Designing a nanobody against an HxlR-type helix-turn-helix protein

How does a binder grip a surface where greasy side chains lie among charged and polar ones? Covering hydrophobic groups is usually favorable, but a polar group stripped of water needs a new partner. This site, on an HTH hxlR-type domain-containing protein from Lactobacillales, poses that problem across helices, strands and a loop.

Target sequence: MKREGTVMMEQQNQAKLCDKFVATFDILGRKWNGLIIESLLLAGPQRFKDLATRVEACSDRVLVERLKELERANILERKVGLESSRAIYQLTQRGEAMRPVMRSIHEWADEYNH

The starting binder is a 120-residue nanobody: EVQLVESGGGVVQPGGSLRLSCAASGFTVSSALMYWYRQAAGIERELIASISPGGYTKYVDSVKGRFTISRDNSENTMYLQMNSLRAEDTGLYYCAAAPTTKRRVSKLYWGQGTLVTVSS

All structures and binding outcomes here come from computational prediction, not measurement. Residues are numbered sequentially along each chain, not by an antibody scheme. Each round makes substitutions in the template, meaning the best design so far, and is judged against it.

Round 1 makes Lys58Asn in CDR2, the binder's second recognition loop. The lysine forms a salt bridge with target Glu77 and rests against Gln90. After this substitution, does the binder hold the target more or less avidly?

Prediction: More avidly, it seems, and the variant becomes the template. Asn58 hydrogen-bonds to Glu77 and still meets Gln90, while binder Leu108 gains contact with target Arg99. A short amide may fit these strands better than a long, flexible lysine.

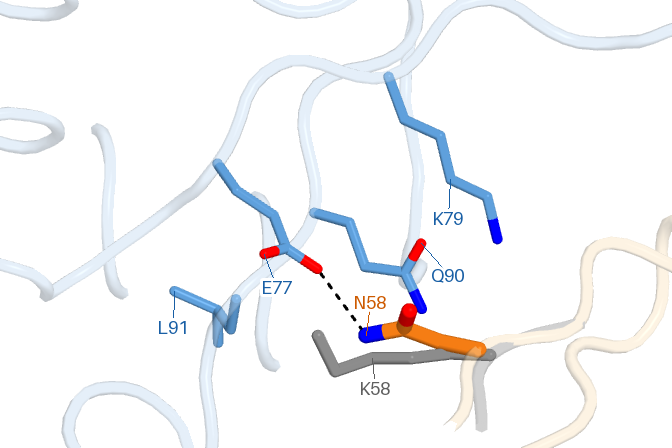
Lys58Asn, with the old side chain in gray, the new one in orange, and target Glu77, Lys79, Gln90 and Leu91 in blue. Only one of the repeated predictions is pictured each time, with dashes for its possible hydrogen bonds; the text counts only contacts that most of the models share.

Round 2 combines Tyr56Phe, Asn58Leu, Val105Tyr and Lys107Pro. Tyr56 lies against target Pro45 and Ile88, and Asn58 bonds to target Glu77. In CDR3, Val105 nestles among target Glu38, Leu41, Leu42, Arg99 and Arg103, the last of which Lys107 also touches. Can you tell whether this variant binds less or more avidly than the template?

Prediction: Far less avidly, so the template stays. No reliable bound arrangement emerges, leaving no contacts to explain the loss.

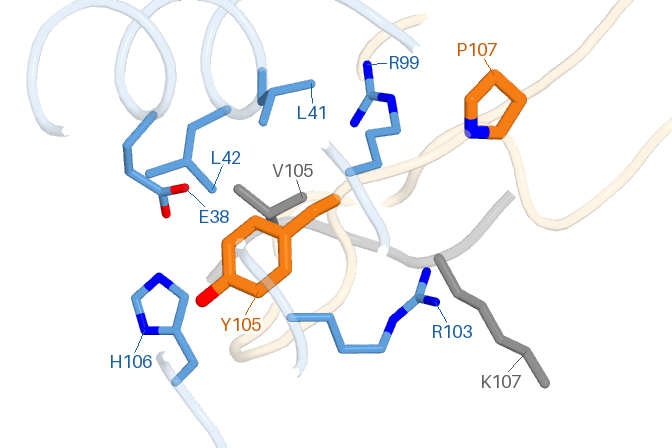
Val105Tyr and Lys107Pro, with target Glu38, Leu41, Leu42, Arg99 and Arg103.

Round 3 joins Tyr56Phe and Asn58Leu with Arg104Ser and Ser106Gly in CDR3. Arg104 hydrogen-bonds to target His106 and pairs with Asp110; Ser106 has a backbone hydrogen bond with target Arg99. Could these substitutions weaken the interaction?

Prediction: Yes, they likely weaken it greatly, and none is kept. Phe56 preserves the ring's contacts, but Leu58 shifts to target Thr92, Ser104 lacks the salt bridge, and Gly106 loses the backbone bond. Binder Val60 reaches target Gln93, while Val105 stops packing against target Arg103. The lost polar bonds plausibly matter, though no single substitution can be blamed.

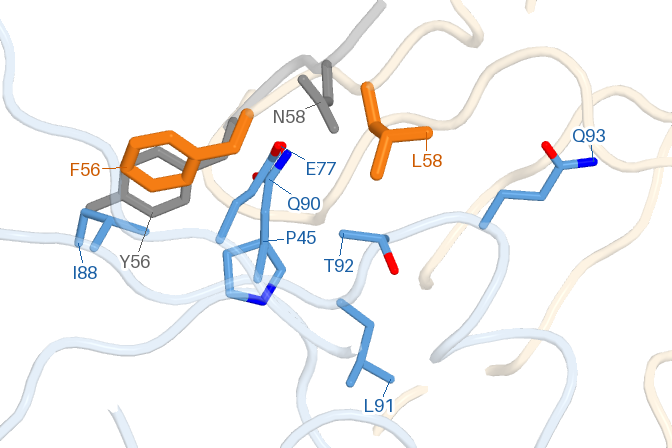
Asn58Leu and Tyr56Phe, with target Pro45, Glu77, Ile88, Gln90 and Thr92.

Round 4 combines Tyr56Phe and Asn58Leu with Arg103Tyr and Val105Phe. The binder's own Arg103 only grazes target Leu42 and His106, whereas Val105 sits against the helices. In short, what is the expected effect on binding?

Prediction: Binding is expected to diminish sharply, and the template stands. The complex cannot be modelled with confidence. As in round 2, an aromatic ring at binder position 105 is one suspect among several.

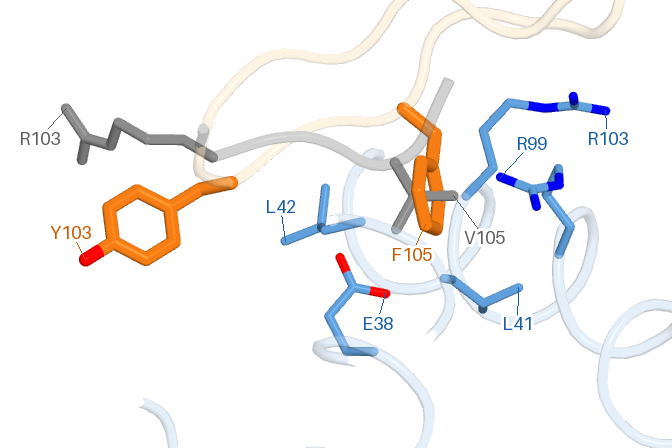
Val105Phe and Arg103Tyr, with target Glu38, Leu41, Leu42, Arg99 and Arg103.

Round 5 makes Tyr56Ser alone, replacing the CDR2 residue that meets target Pro45 and Ile88. Might this variant be expected to bind more poorly?

Prediction: Yes, much poorer binding is expected, and it is set aside. The binder finds no dependable placement. Serine is probably too small and polar to cover this hydrophobic patch.

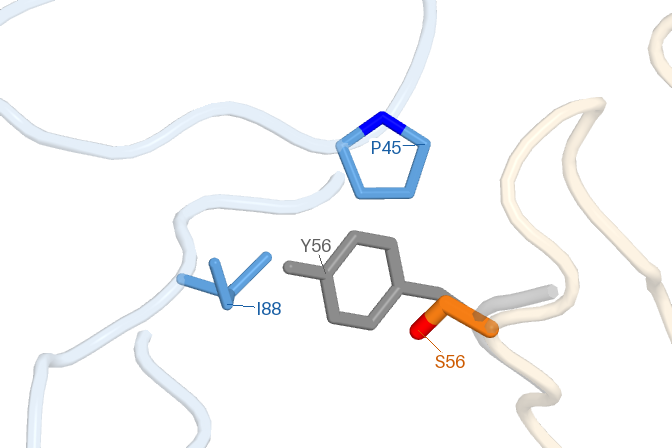
Tyr56Ser laid onto the earlier design's pose, with target Pro45 and Ile88.

Round 6 makes Tyr35Trp in CDR1. The tyrosine hydrogen-bonds to target Glu96 and Arg99 and leans on Glu96. After the substitution, is binding more or less avid?

Prediction: Apparently neither; it looks about unchanged, and the template stays. Trp35 only brushes those residues, and the hydrogen bonds from binder Leu47 to target Gln93 and from Asn58 to target Glu77 disappear. The contacts do not explain why this costs so little.

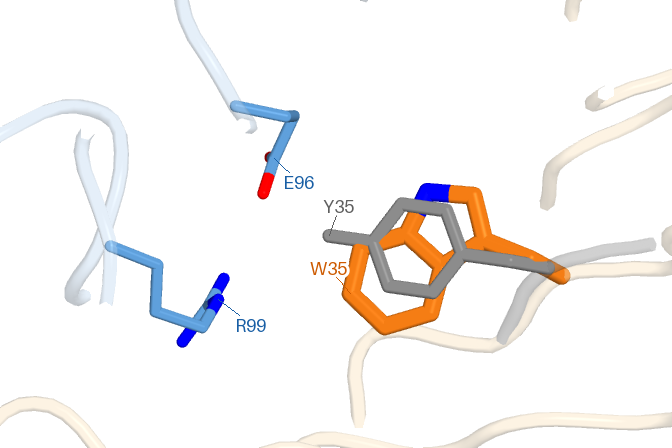
Tyr35Trp, with target Glu96 and Arg99.

Round 7 makes Tyr35Phe, removing the hydroxyl from that same tyrosine beside target Glu96 and Arg99. Would you say this variant binds less or more avidly than the template?

Prediction: More avidly, and it becomes the template. Phe35 still leans on Glu96, and binder framework residue Arg45 gains a backbone hydrogen bond with target Gln93. Perhaps the hydroxyl's bonds do not repay the cost of leaving water, and phenylalanine keeps packing that tryptophan loses.

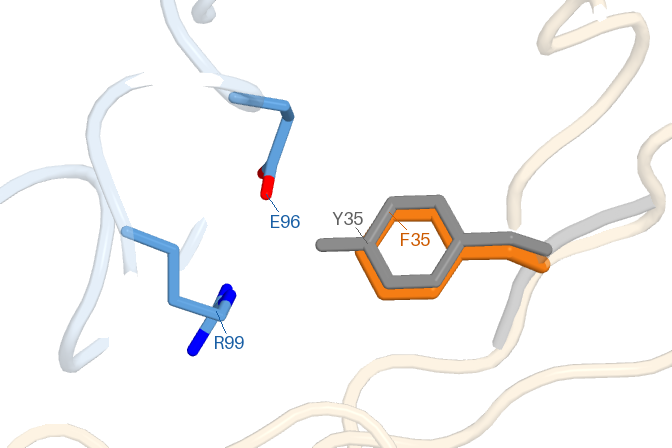
Tyr35Phe, with target Glu96 and Arg99.

Round 8 makes Ser106Trp, at the CDR3 residue with a backbone bond to target Arg99. Could this weaken the interaction?

Prediction: Yes, it likely weakens it severely, so serine stays. No trustworthy complex results. The bulky indole may not fit where the loop runs close to the target helix.

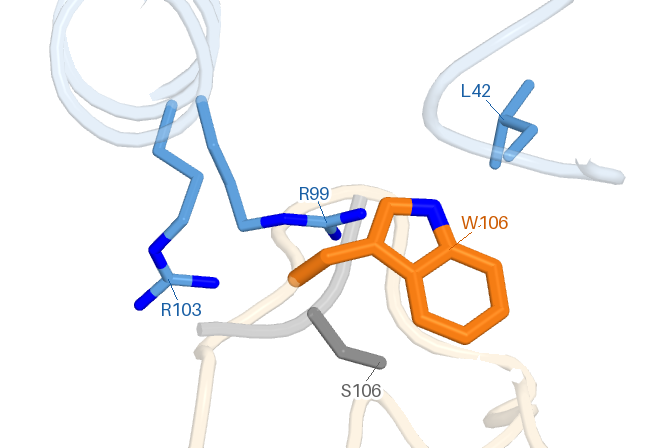
Ser106Trp laid onto the earlier design's pose, with target Leu42, Arg99 and Arg103.

Round 9 makes Ser106Thr, adding a methyl group at the same position beside target Arg99. Briefly, what effect on binding should we expect?

Prediction: It is expected to diminish binding greatly, and it is dropped. Thr106 keeps the backbone bond, but binder Arg45 and Arg104 lose their hydrogen bonds to target Gln93 and His106, respectively. The branched side chain may nudge how this template sits.

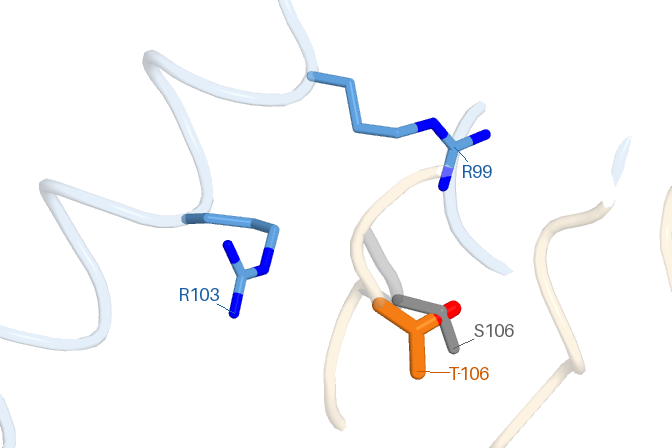
Ser106Thr, with target Arg99 and Arg103.

Round 10 combines Gly54Asn and Tyr56Phe in CDR2 with Thr100Val and Arg103Tyr in CDR3. Gly54 has no lasting contact, and Tyr56 covers target Pro45, Ile88 and Gln90. Thr100 skims target Leu42, while binder Arg103 skims target Glu38, Leu42 and His106. Might this variant bind more poorly?

Prediction: No; it should bind better, and all four substitutions enter the template. Phe56 covers Pro45 and Ile88, Asn54 has no steady partner, and Val100 and Tyr103 touch only lightly. Binder Ser50 gains a hydrogen bond to target Gln90, perhaps helped by removal of the Tyr56 hydroxyl, but the credit belongs to the group.

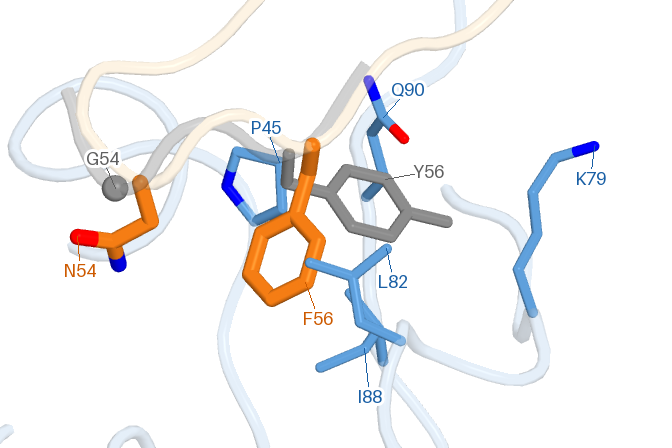
Tyr56Phe and Gly54Asn, with target Pro45, Lys79, Leu82, Ile88 and Gln90.

Round 11 makes Val105Tyr alone, in the hollow lined by target Glu38, Leu41, Leu42, Arg99 and Arg103. Does the binder now hold on more or less avidly?

Prediction: Far less avidly, it seems, and valine stays. No convincing bound position appears. The ring is probably too large, which could also contribute to the losses in rounds 2 and 4.

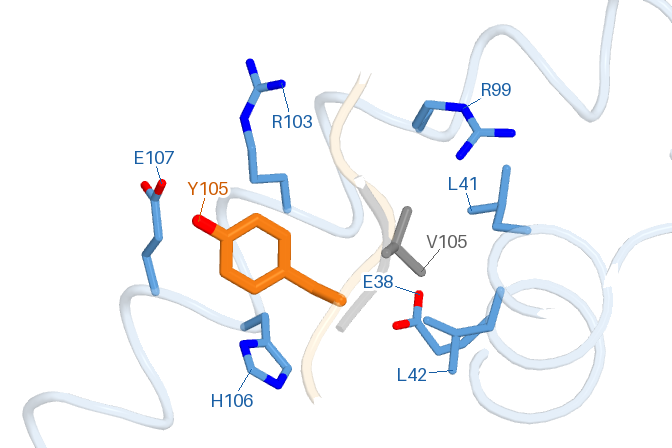
Val105Tyr, with target Glu38, Leu41, Leu42, Arg99 and Arg103.

Round 12 tries Ser106Thr on the current template, where serine still has its backbone bond with target Arg99. Can you say whether the variant binds less or more avidly?

Prediction: About equally avidly, so the template is unchanged. Thr106 keeps that bond, and this time nothing is lost elsewhere. The contrast with round 9 suggests that a substitution's cost depends on the surrounding sequence.

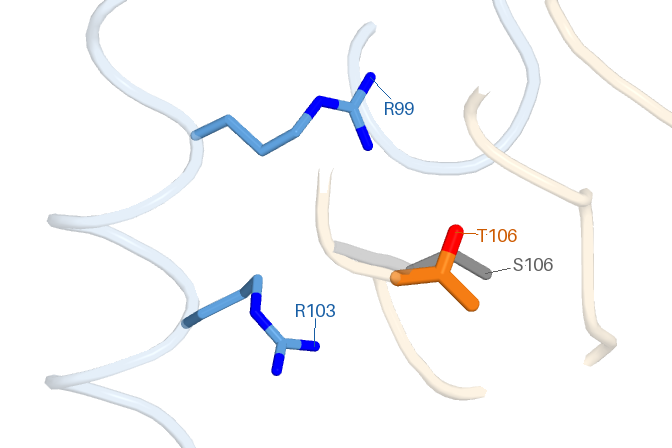
Ser106Thr, with target Arg99 and Arg103.

Round 13 makes Met34Val, at a CDR1 position with no persistent target contact. Could it weaken the interaction?

Prediction: Unlikely; binding should stay similar, and methionine is retained. Val34 makes no steady contact either, presumably because this side chain faces the nanobody's core.

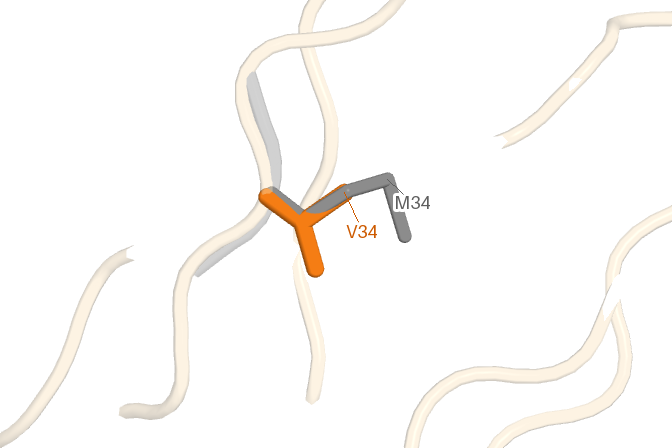
Met34Val, with no target residue near enough to be drawn.

Round 14 makes Ser52Leu in CDR2, where serine sits against target Pro45. What is the expected effect?

Prediction: Binding is expected to fall steeply, so serine stays. Leu52 touches target Pro45 and Gln90, but binder Phe56 loses Pro45, and Arg45 and Ser50 lose their bonds to target Gln93 and Gln90. Leucine appears to crowd out other contacts.

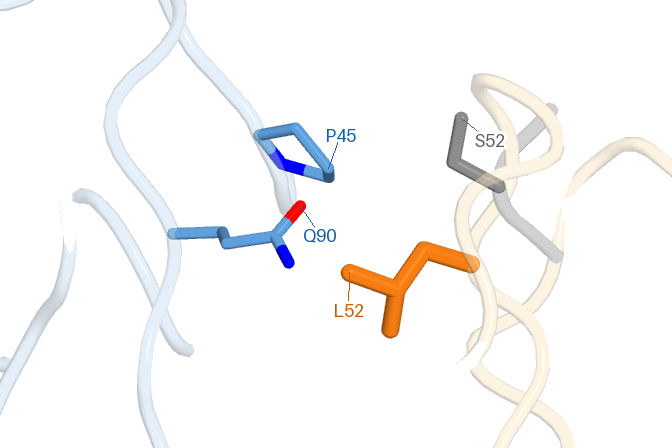
Ser52Leu, with target Pro45 and Gln90.

Round 15 makes Tyr103Arg, restoring the binder's original residue where tyrosine grazes target Leu42 and His106. Might we expect poorer binding?

Prediction: No; binding should be similar, and the template keeps tyrosine. Arginine grazes the same residues, suggesting that this position contributes little to the gain in round 10.

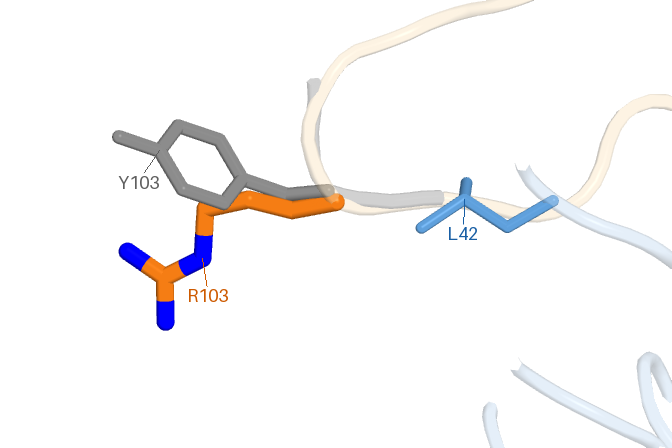
Tyr103Arg, with target Leu42.

Round 16 makes Val105Asn, putting an amide where valine fills the target's helical hollow and has a backbone bond with target Arg103. Afterward, is binding more or less avid?

Prediction: Apparently neither; it looks about the same, and valine stays. Asn105 keeps that bond and adds hydrogen bonds to target Glu38, but no longer packs against Leu42 or Arg99. Binder Ser50 and Arg104 lose their hydrogen bonds to target Gln90 and His106. The new polar bonds may offset these losses.

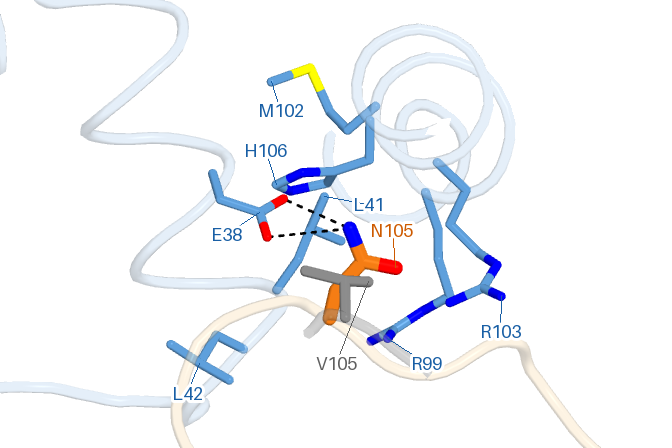
Val105Asn, with target Glu38, Leu41, Leu42, Arg99 and Arg103.

Round 17 makes Val105Leu, adding one carbon to the side chain beside target Leu41 and Leu42. Do you think this variant binds less or more avidly than the template?

Prediction: Less avidly, and it is not kept. Leu105 retains valine's contacts and also reaches target Met102. The extra bulk may strain the fit; touching more residues need not help.

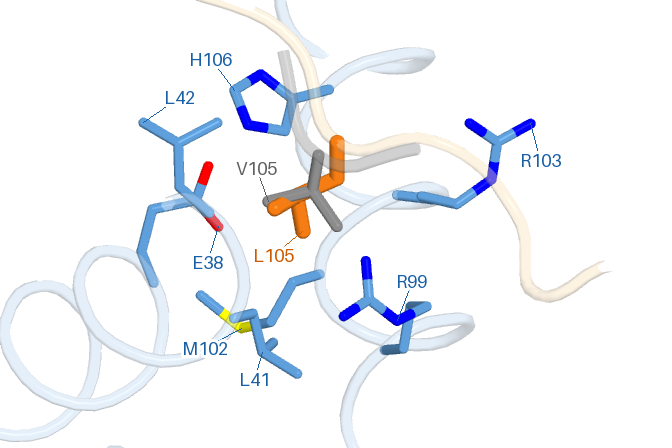
Val105Leu, with target Glu38, Leu41, Leu42, Arg99, Met102 and Arg103.

The best design overall is the template from round 10, predicted to bind far better than the start, with a confidently modelled interface. It carries Tyr35Phe, Gly54Asn, Tyr56Phe, Lys58Asn, Thr100Val and Arg103Tyr.

Final sequence: EVQLVESGGGVVQPGGSLRLSCAASGFTVSSALMFWYRQAAGIERELIASISPNGFTNYVDSVKGRFTISRDNSENTMYLQMNSLRAEDTGLYYCAAAPVTKYRVSKLYWGQGTLVTVSS

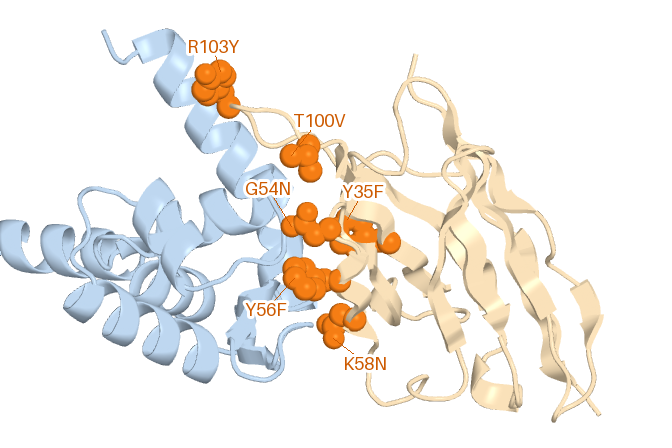
The whole final complex, with the target pale blue, the binder pale orange, and side chains that differ from the start as orange spheres.

What does this target want from a binder? Along its loop and strands, the predictions favor an aromatic ring at binder position 56 over target Pro45 and Ile88, a small residue at 52, and asparagine rather than lysine at 58, which in the final model hydrogen-bonds to target Glu77 and Lys79. Along its helices, they favor phenylalanine at binder position 35 against target Glu96 and a compact residue at 105, either valine or asparagine. The favored design also keeps Arg104 paired with target Asp110, a small Ser106 beside target Arg99, and framework backbone bonds to target Gln93.

Binder positions 34 and 103 tolerate the alternatives tried. The predictions argue against serine at 56 and against added bulk at 52, 105 or 106, where even threonine at 106 is tolerated in only one of the two templates tested.